# Editing a nanobody against a Plasmodium ovale trafficking protein

The target was the putative trafficking protein particle complex subunit 2-like protein of Plasmodium ovale.

Target sequence: MSIMSICYLGEDDEILFFHSREENDEIASRFATYSTLNNIKKLMETNNKKGSEKRHDPYLGYVGINLSLFSSYKNYAYVIKIINFKIILTVDDSKNKYTDDILKSIFIKLHRIYADTVCNPFYEEHLGNESFLKKIKKVIETS

Starting nanobody, numbered sequentially rather than by an antibody scheme: DVQLQASGGGSVQAGGSLRLSCVASQNILSVAIMGWYRQVPGSQRERVALIYKDNTNYAGSVEGRFTISRDNAKNSIYLQMNNLKPEDSAVYYCRADGRKIYWGQGTQVTVSS

Modelled complex:
Amino acid sequence: MSIMSICYLGEDDEILFFHSREENDEIASRFATYSTLNNIKKLMETNNKKGSEKRHDPYLGYVGINLSLFSSYKNYAYVIKIINFKIILTVDDSKNKYTDDILKSIFIKLHRIYADTVCNPFYEEHLGNESFLKKIKKVIETS
Amino acid sequence: DVQLQASGGGSVQAGGSLRLSCVASQNILSVAIMGWYRQVPGSQRERVALIYKDNTNYAGSVEGRFTISRDNAKNSIYLQMNNLKPEDSAVYYCRADGRKIYWGQGTQVTVSS
């Protein structure tokens, strides 16, 4: 399957949750996320200057590649500006299977998982509990 | 369990330079993402510069002006800040991101026009 990692970022651009299919070198993968954040910020600034931004569409689209020694992966972003919430997908798209529509569908599932988690009255202010991880792994498995 | 001690803040005029230092109480620089964040009152904390092994990452607003470095023998990272602007005024925090996330106390940087 082609989703290689999923990263949720919250206020202050802190990583709320990170999961990578490749279990070795998770810290290196998290470090690469910061380069992706730079690209996201540039894209958002460019869209604001044009005044034609799709301010209610959180799907930002393609935001660059990972220059990993093992492979070249594409990054896609989903951004909710008002709360500075972001989801970054890293995808192995070597077979060109991931259209914008497919990626939007995946992001909507991931956003719903987040929303259900933080709006639950038993929420304990942390992502990454066992239940949350299971839901994320299911999205990876079925995508 | 890991203590981070930041120092080197102060006041300078625009165009000036400062060098921040952060000393870790344990040898973690080779296994953690080390870095600097900054925050002005009422705003989100902002990533400034990160270093992991031989790789660095900078926020776009400081790229070309700031340089992060490390000295593993001294368990220290540094932030050389050149061509400072009033917009760089903030409390600067040292951070280590490994098995756990550790924050240092802040050091104030004030840049006057």

Every structure and effect on binding described here was computed, not measured.

## Phenylalanine in place of Arg95

The mutant with phenylalanine in place of Arg95, in CDR3, was predicted to bind worse than the starting design, which served as the first baseline. Arginine had only grazed the target's Tyr34, so its contacts did little to explain the loss. The mutant could not be placed reliably on the target, and the edit was dropped.

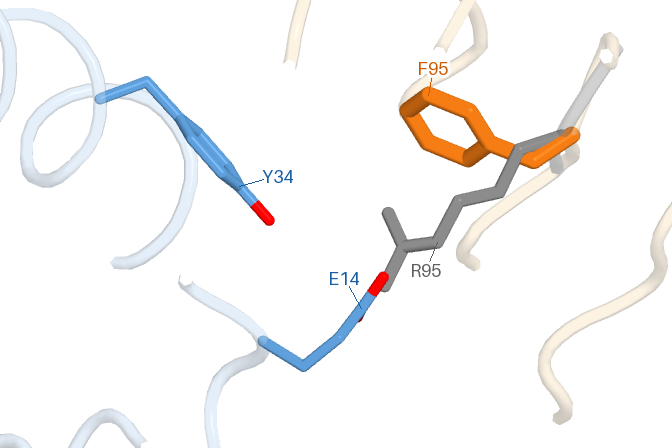
Phenylalanine in place of Arg95, overlaid on the earlier pose near target Glu14 and Tyr34, with the old side chain gray, the new one orange and target residues blue. In every panel, a dashed line is a polar contact in that particular model; some don't hold up in repeat predictions, and the text doesn't count them.

## Valine in place of Ile33

Valine in place of Ile33, in CDR1, was predicted to destabilize the complex. Isoleucine had rested against Ile27, Arg30 and Phe31 on a target helix. The mutant's pose was uncertain, but valine is one carbon shorter and may have filled this largely nonpolar patch less well.

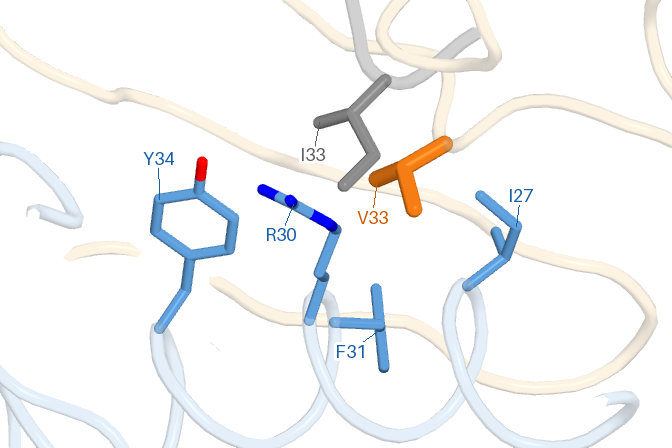
Valine in place of Ile33, with target Ile27, Arg30, Phe31 and Tyr34.

## Tyrosine in place of Ile33

Tyrosine in place of Ile33 was computed to be unfavorable. No dependable pose emerged, though a broad ring with a polar tip plausibly fitted poorly against the target's Ile27, Arg30 and Phe31. The baseline kept its isoleucine.

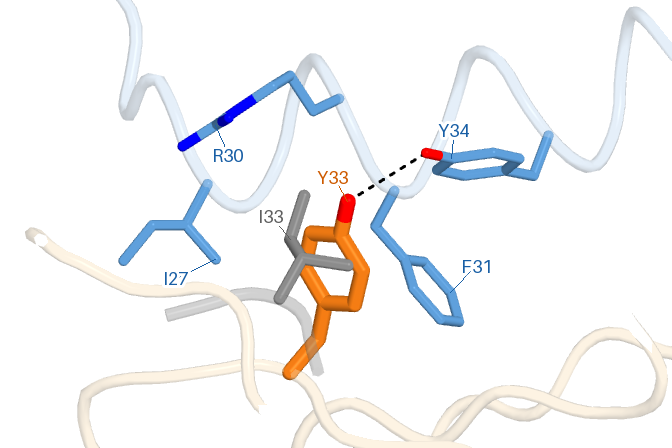
Tyrosine in place of Ile33, with target Ile27, Arg30, Phe31 and Tyr34.

## Asparagine in place of Tyr52

With asparagine in place of Tyr52, in CDR2, the nanobody was predicted to bind far worse. Tyrosine had covered the target's Ile27, Ala28 and Phe31. A small polar amide probably could not replace that hydrophobic surface, although the mutant's own contacts remained unresolved.

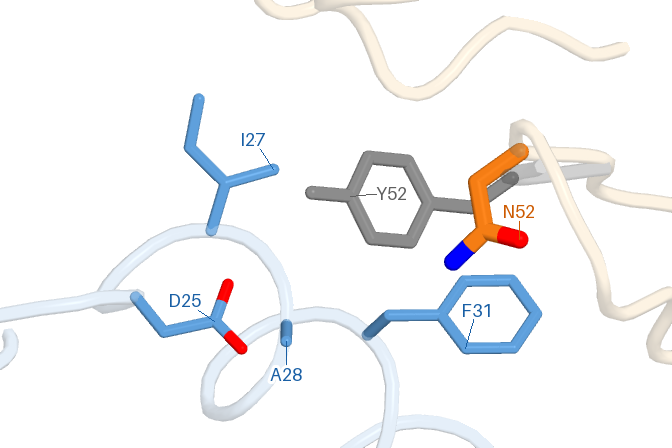
Asparagine in place of Tyr52, overlaid on the earlier pose near target Asp25, Ile27, Ala28 and Phe31.

## Leucine in place of Asn57

Leucine in place of Asn57, in CDR2, was predicted to stabilize the complex. Asparagine had lain against the target's Phe31 and Tyr34 and formed a hydrogen bond to Ser35. Leucine gave up that bond but made close contact with all of these residues and with Asn38. Beside aromatic rings, a nonpolar side chain was apparently worth more than the hydrogen bond.

Elsewhere, the binder's Ile33 reached target Tyr34, while its Gln44 lost contact with target Asp12 and its Arg47 lost a hydrogen bond to target Asn38. This mutant became the baseline.

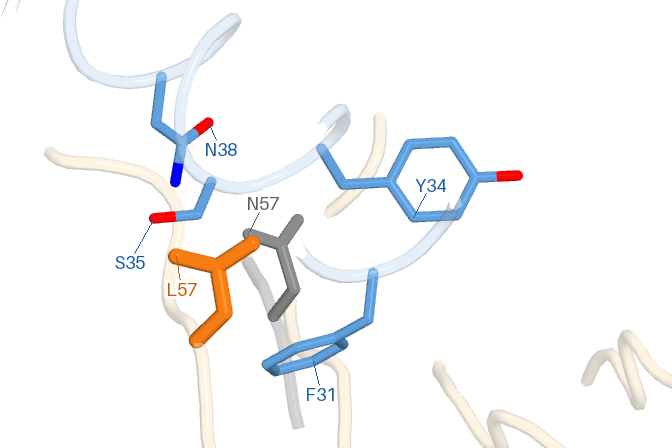
Leucine in place of Asn57, with target Phe31, Tyr34, Ser35 and Asn38.

## Aspartate in place of Tyr52

Aspartate in place of Tyr52 was computed to be strongly unfavorable, and left the pose uncertain. In the current baseline, tyrosine formed a hydrogen bond to the target's Asp25 as well as covering Ile27, Ala28 and Phe31. As with asparagine, losing the ring was the likely cost, perhaps compounded here by repulsion from Asp25.

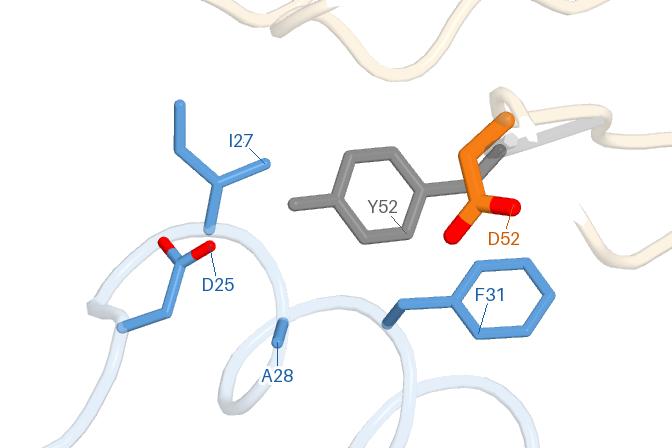
Aspartate in place of Tyr52, overlaid on the earlier pose near target Asp25, Ile27, Ala28 and Phe31.

## Alanine in place of Ile33

The mutant carrying alanine in place of Ile33 was predicted to bind much worse. Isoleucine now touched the target's Ile27, Arg30, Phe31 and Tyr34. No reliable arrangement was found for the mutant, but a lone methyl group would presumably have left a gap among these residues.

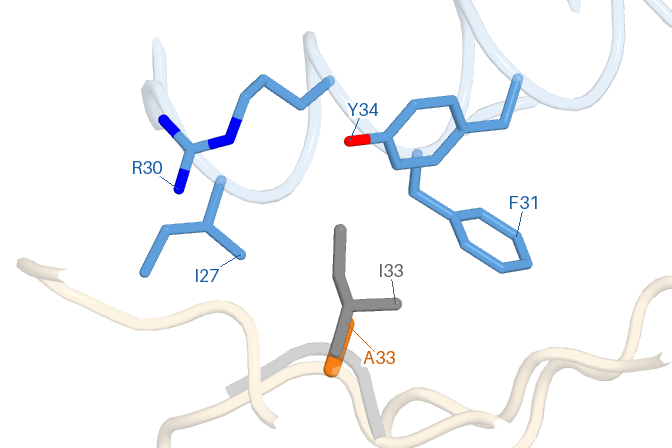
Alanine in place of Ile33, overlaid on the earlier pose near target Ile27, Arg30, Phe31 and Tyr34.

## Tryptophan in place of Ile33

Tryptophan in place of Ile33 was predicted to destabilize the complex severely, and its position could not be established. The bulky indole may have crowded the target surface from Ile27 to Tyr34. Both smaller and larger residues had now lost to isoleucine, suggesting that shape mattered here as well as hydrophobicity.

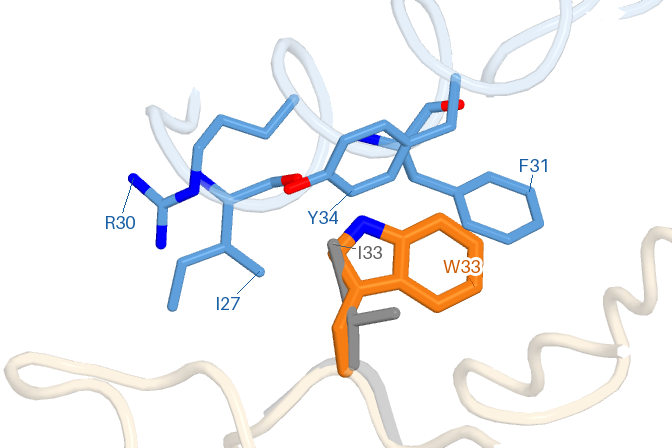
Tryptophan in place of Ile33, overlaid on the earlier pose near target Ile27, Arg30, Phe31 and Tyr34.

## Aspartate in place of Leu57

With aspartate in place of Leu57, binding was predicted to be worse. Leucine had nestled against the target's Phe31, Tyr34, Ser35 and Asn38, whereas the mutant had no trustworthy pose. Aspartate is similar in outline, so the likely penalty was stripping water from a charge beside aromatic rings. Leucine stayed.

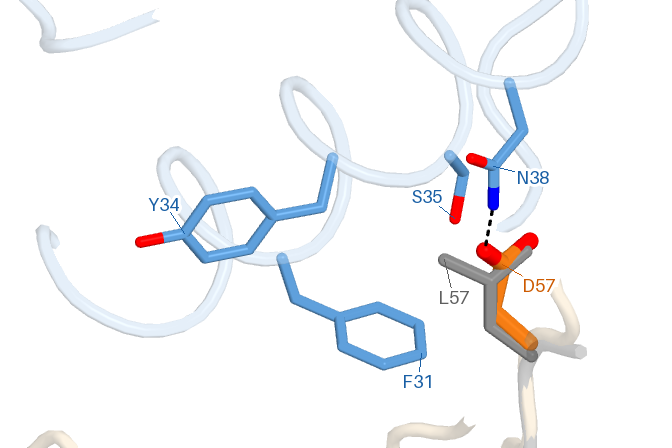
Aspartate in place of Leu57, with target Phe31, Tyr34, Ser35 and Asn38.

## Serine in place of Asp97

Serine in place of Asp97, in CDR3, was computed to be highly unfavorable. Aspartate had formed a salt bridge with the target's Arg30 and a hydrogen bond to Tyr34. The mutant's contacts were uncertain, but a short, neutral serine cannot form a salt bridge, which probably accounted for much of the loss.

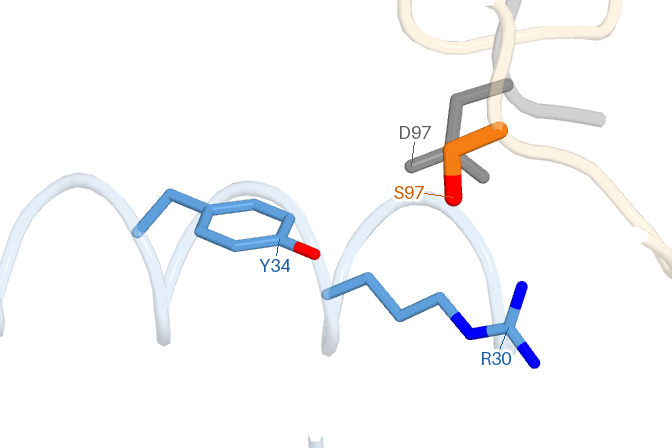
Serine in place of Asp97, with target Arg30 and Tyr34.

## Lysine in place of Asp97

Lysine in place of Asp97 was predicted to destabilize the complex greatly, and gave no credible pose. The edit removed the carboxylate that paired with the target's Arg30 and Tyr34, and may have added repulsion from the arginine. Since neutral serine had also fared badly, the missing negative charge seemed the common cause.

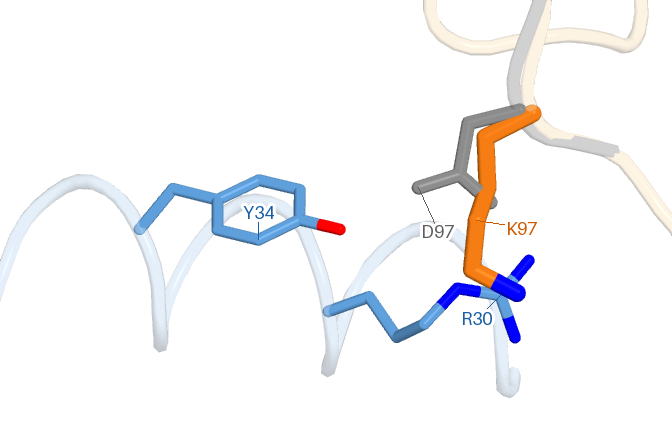
Lysine in place of Asp97, overlaid on the earlier pose near target Arg30 and Tyr34.

## Leucine in place of Gly98

The mutant with leucine in place of Gly98, in CDR3, was predicted to bind better and became the baseline. Glycine's backbone had formed a hydrogen bond to the target's Arg30. Leucine lost this and only brushed Ile27, so its own contacts hardly explained the gain. However, the binder's neighboring Arg99 now lay against target Glu26 and formed a salt bridge with it. Replacing flexible glycine may have favored a loop shape that allowed this pairing.

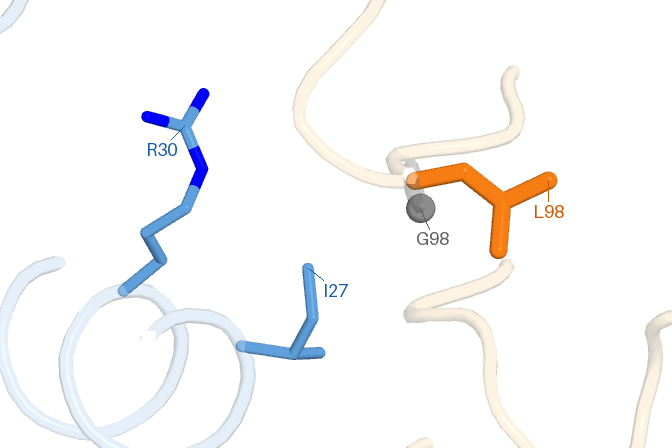
Leucine in place of Gly98, with target Ile27 and Arg30.

## Tyrosine in place of Leu57

Tyrosine in place of Leu57 was computed to be very unfavorable. It retained leucine's contacts with the target's Phe31, Ser35 and Asn38 and added a hydrogen bond to Asn38. Yet it lost contact with target Tyr34, and the backbone of the binder's Tyr58 lost its own hydrogen bond to Asn38. The larger ring seemed to disturb a close fit that suited leucine.

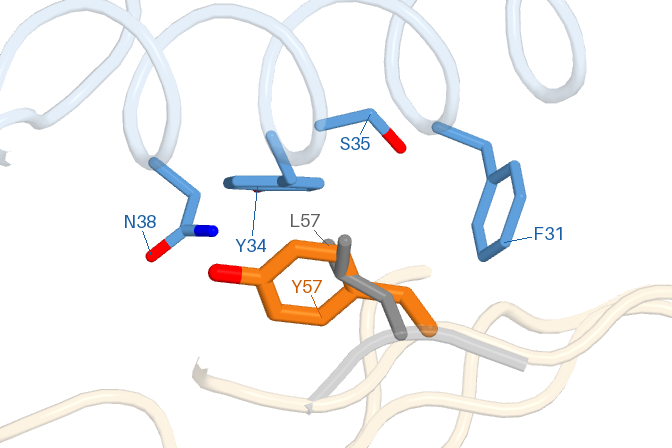
Tyrosine in place of Leu57, with target Phe31, Tyr34, Ser35 and Asn38.

## Proline in place of Ala59

Proline in place of Ala59, in CDR2, was predicted to make binding worse. Alanine had made marginal contact with the target's Asn38, and proline made similarly faint contact with Asn38 and Lys41. These contacts did not explain the result, though proline's rigid ring may have strained the backbone. Alanine was retained.

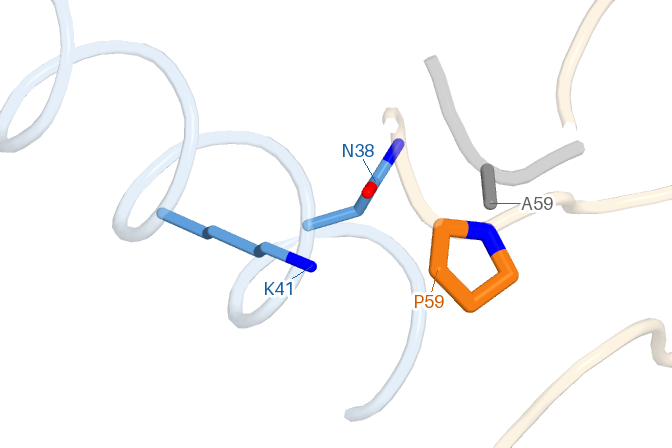
Proline in place of Ala59, with target Asn38 and Lys41.

## Tyrosine in place of Ile101

Tyrosine in place of Ile101, in CDR3, was predicted to stabilize the complex. Isoleucine had scarcely reached the target's Arg30. Tyrosine lay against Glu14 and formed hydrogen bonds to the backbone of Ile15 and to Arg30 and Tyr34. Its longer reach and hydroxyl group appeared to suit this polar site between a target strand and helix.

In the binder's framework, Glu46 gained a salt bridge with target Lys41, while Arg47 met target Leu37 and regained its hydrogen bond to Asn38. The binder's Gln44 lost a hydrogen bond to target Asp12. The edit was kept.

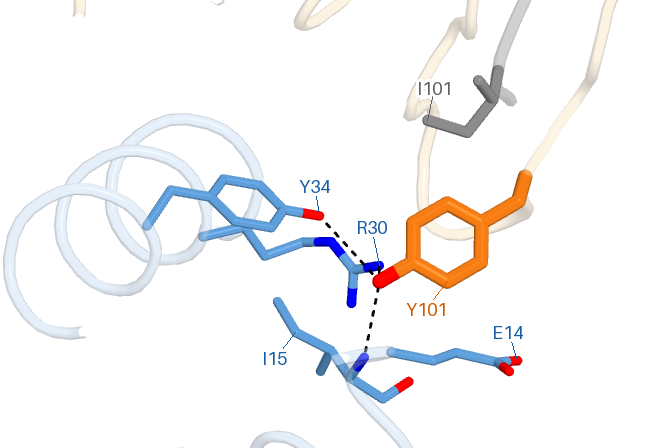
Tyrosine in place of Ile101, with target Glu14, Ile15, Arg30 and Tyr34.

## Leu57, Leu98 and Tyr101 together

The best design combined leucine in place of Asn57, leucine in place of Gly98 and tyrosine in place of Ile101. It was predicted to bind far better than the starting nanobody, although its modelled interface was only moderately certain.

Final sequence: DVQLQASGGGSVQAGGSLRLSCVASQNILSVAIMGWYRQVPGSQRERVALIYKDNTLYAGSVEGRFTISRDNAKNSIYLQMNNLKPEDSAVYYCRADLRKYYWGQGTQVTVSS

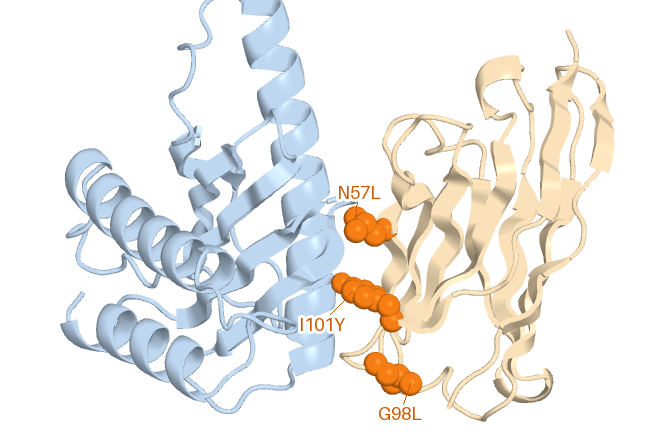
The whole final complex, with the target pale blue, the binder pale orange and side chains that differ from the start shown as orange spheres.

## What the predictions favored for this target

The predictions favored close nonpolar packing on the target helix bearing Ile27, Phe31 and Tyr34. On the binder, this meant isoleucine at position 33, tyrosine at 52 and leucine at 57.

Around that core, they favored complementary polar groups: binder Asp97 against target Arg30 and Tyr34, and binder Tyr101 linking those residues to the strand at Glu14 and Ile15. Leucine was preferred to glycine at binder position 98, possibly because it helped Arg99 reach target Glu26.

The edits to avoid, by these predictions, were smaller or aromatic residues at binder position 33, small polar residues at 52, polar or bulky residues at 57, and loss of the negative charge at 97. Phenylalanine at 95 and proline at 59 were also disfavored, even though the original residues had made little contact with the target.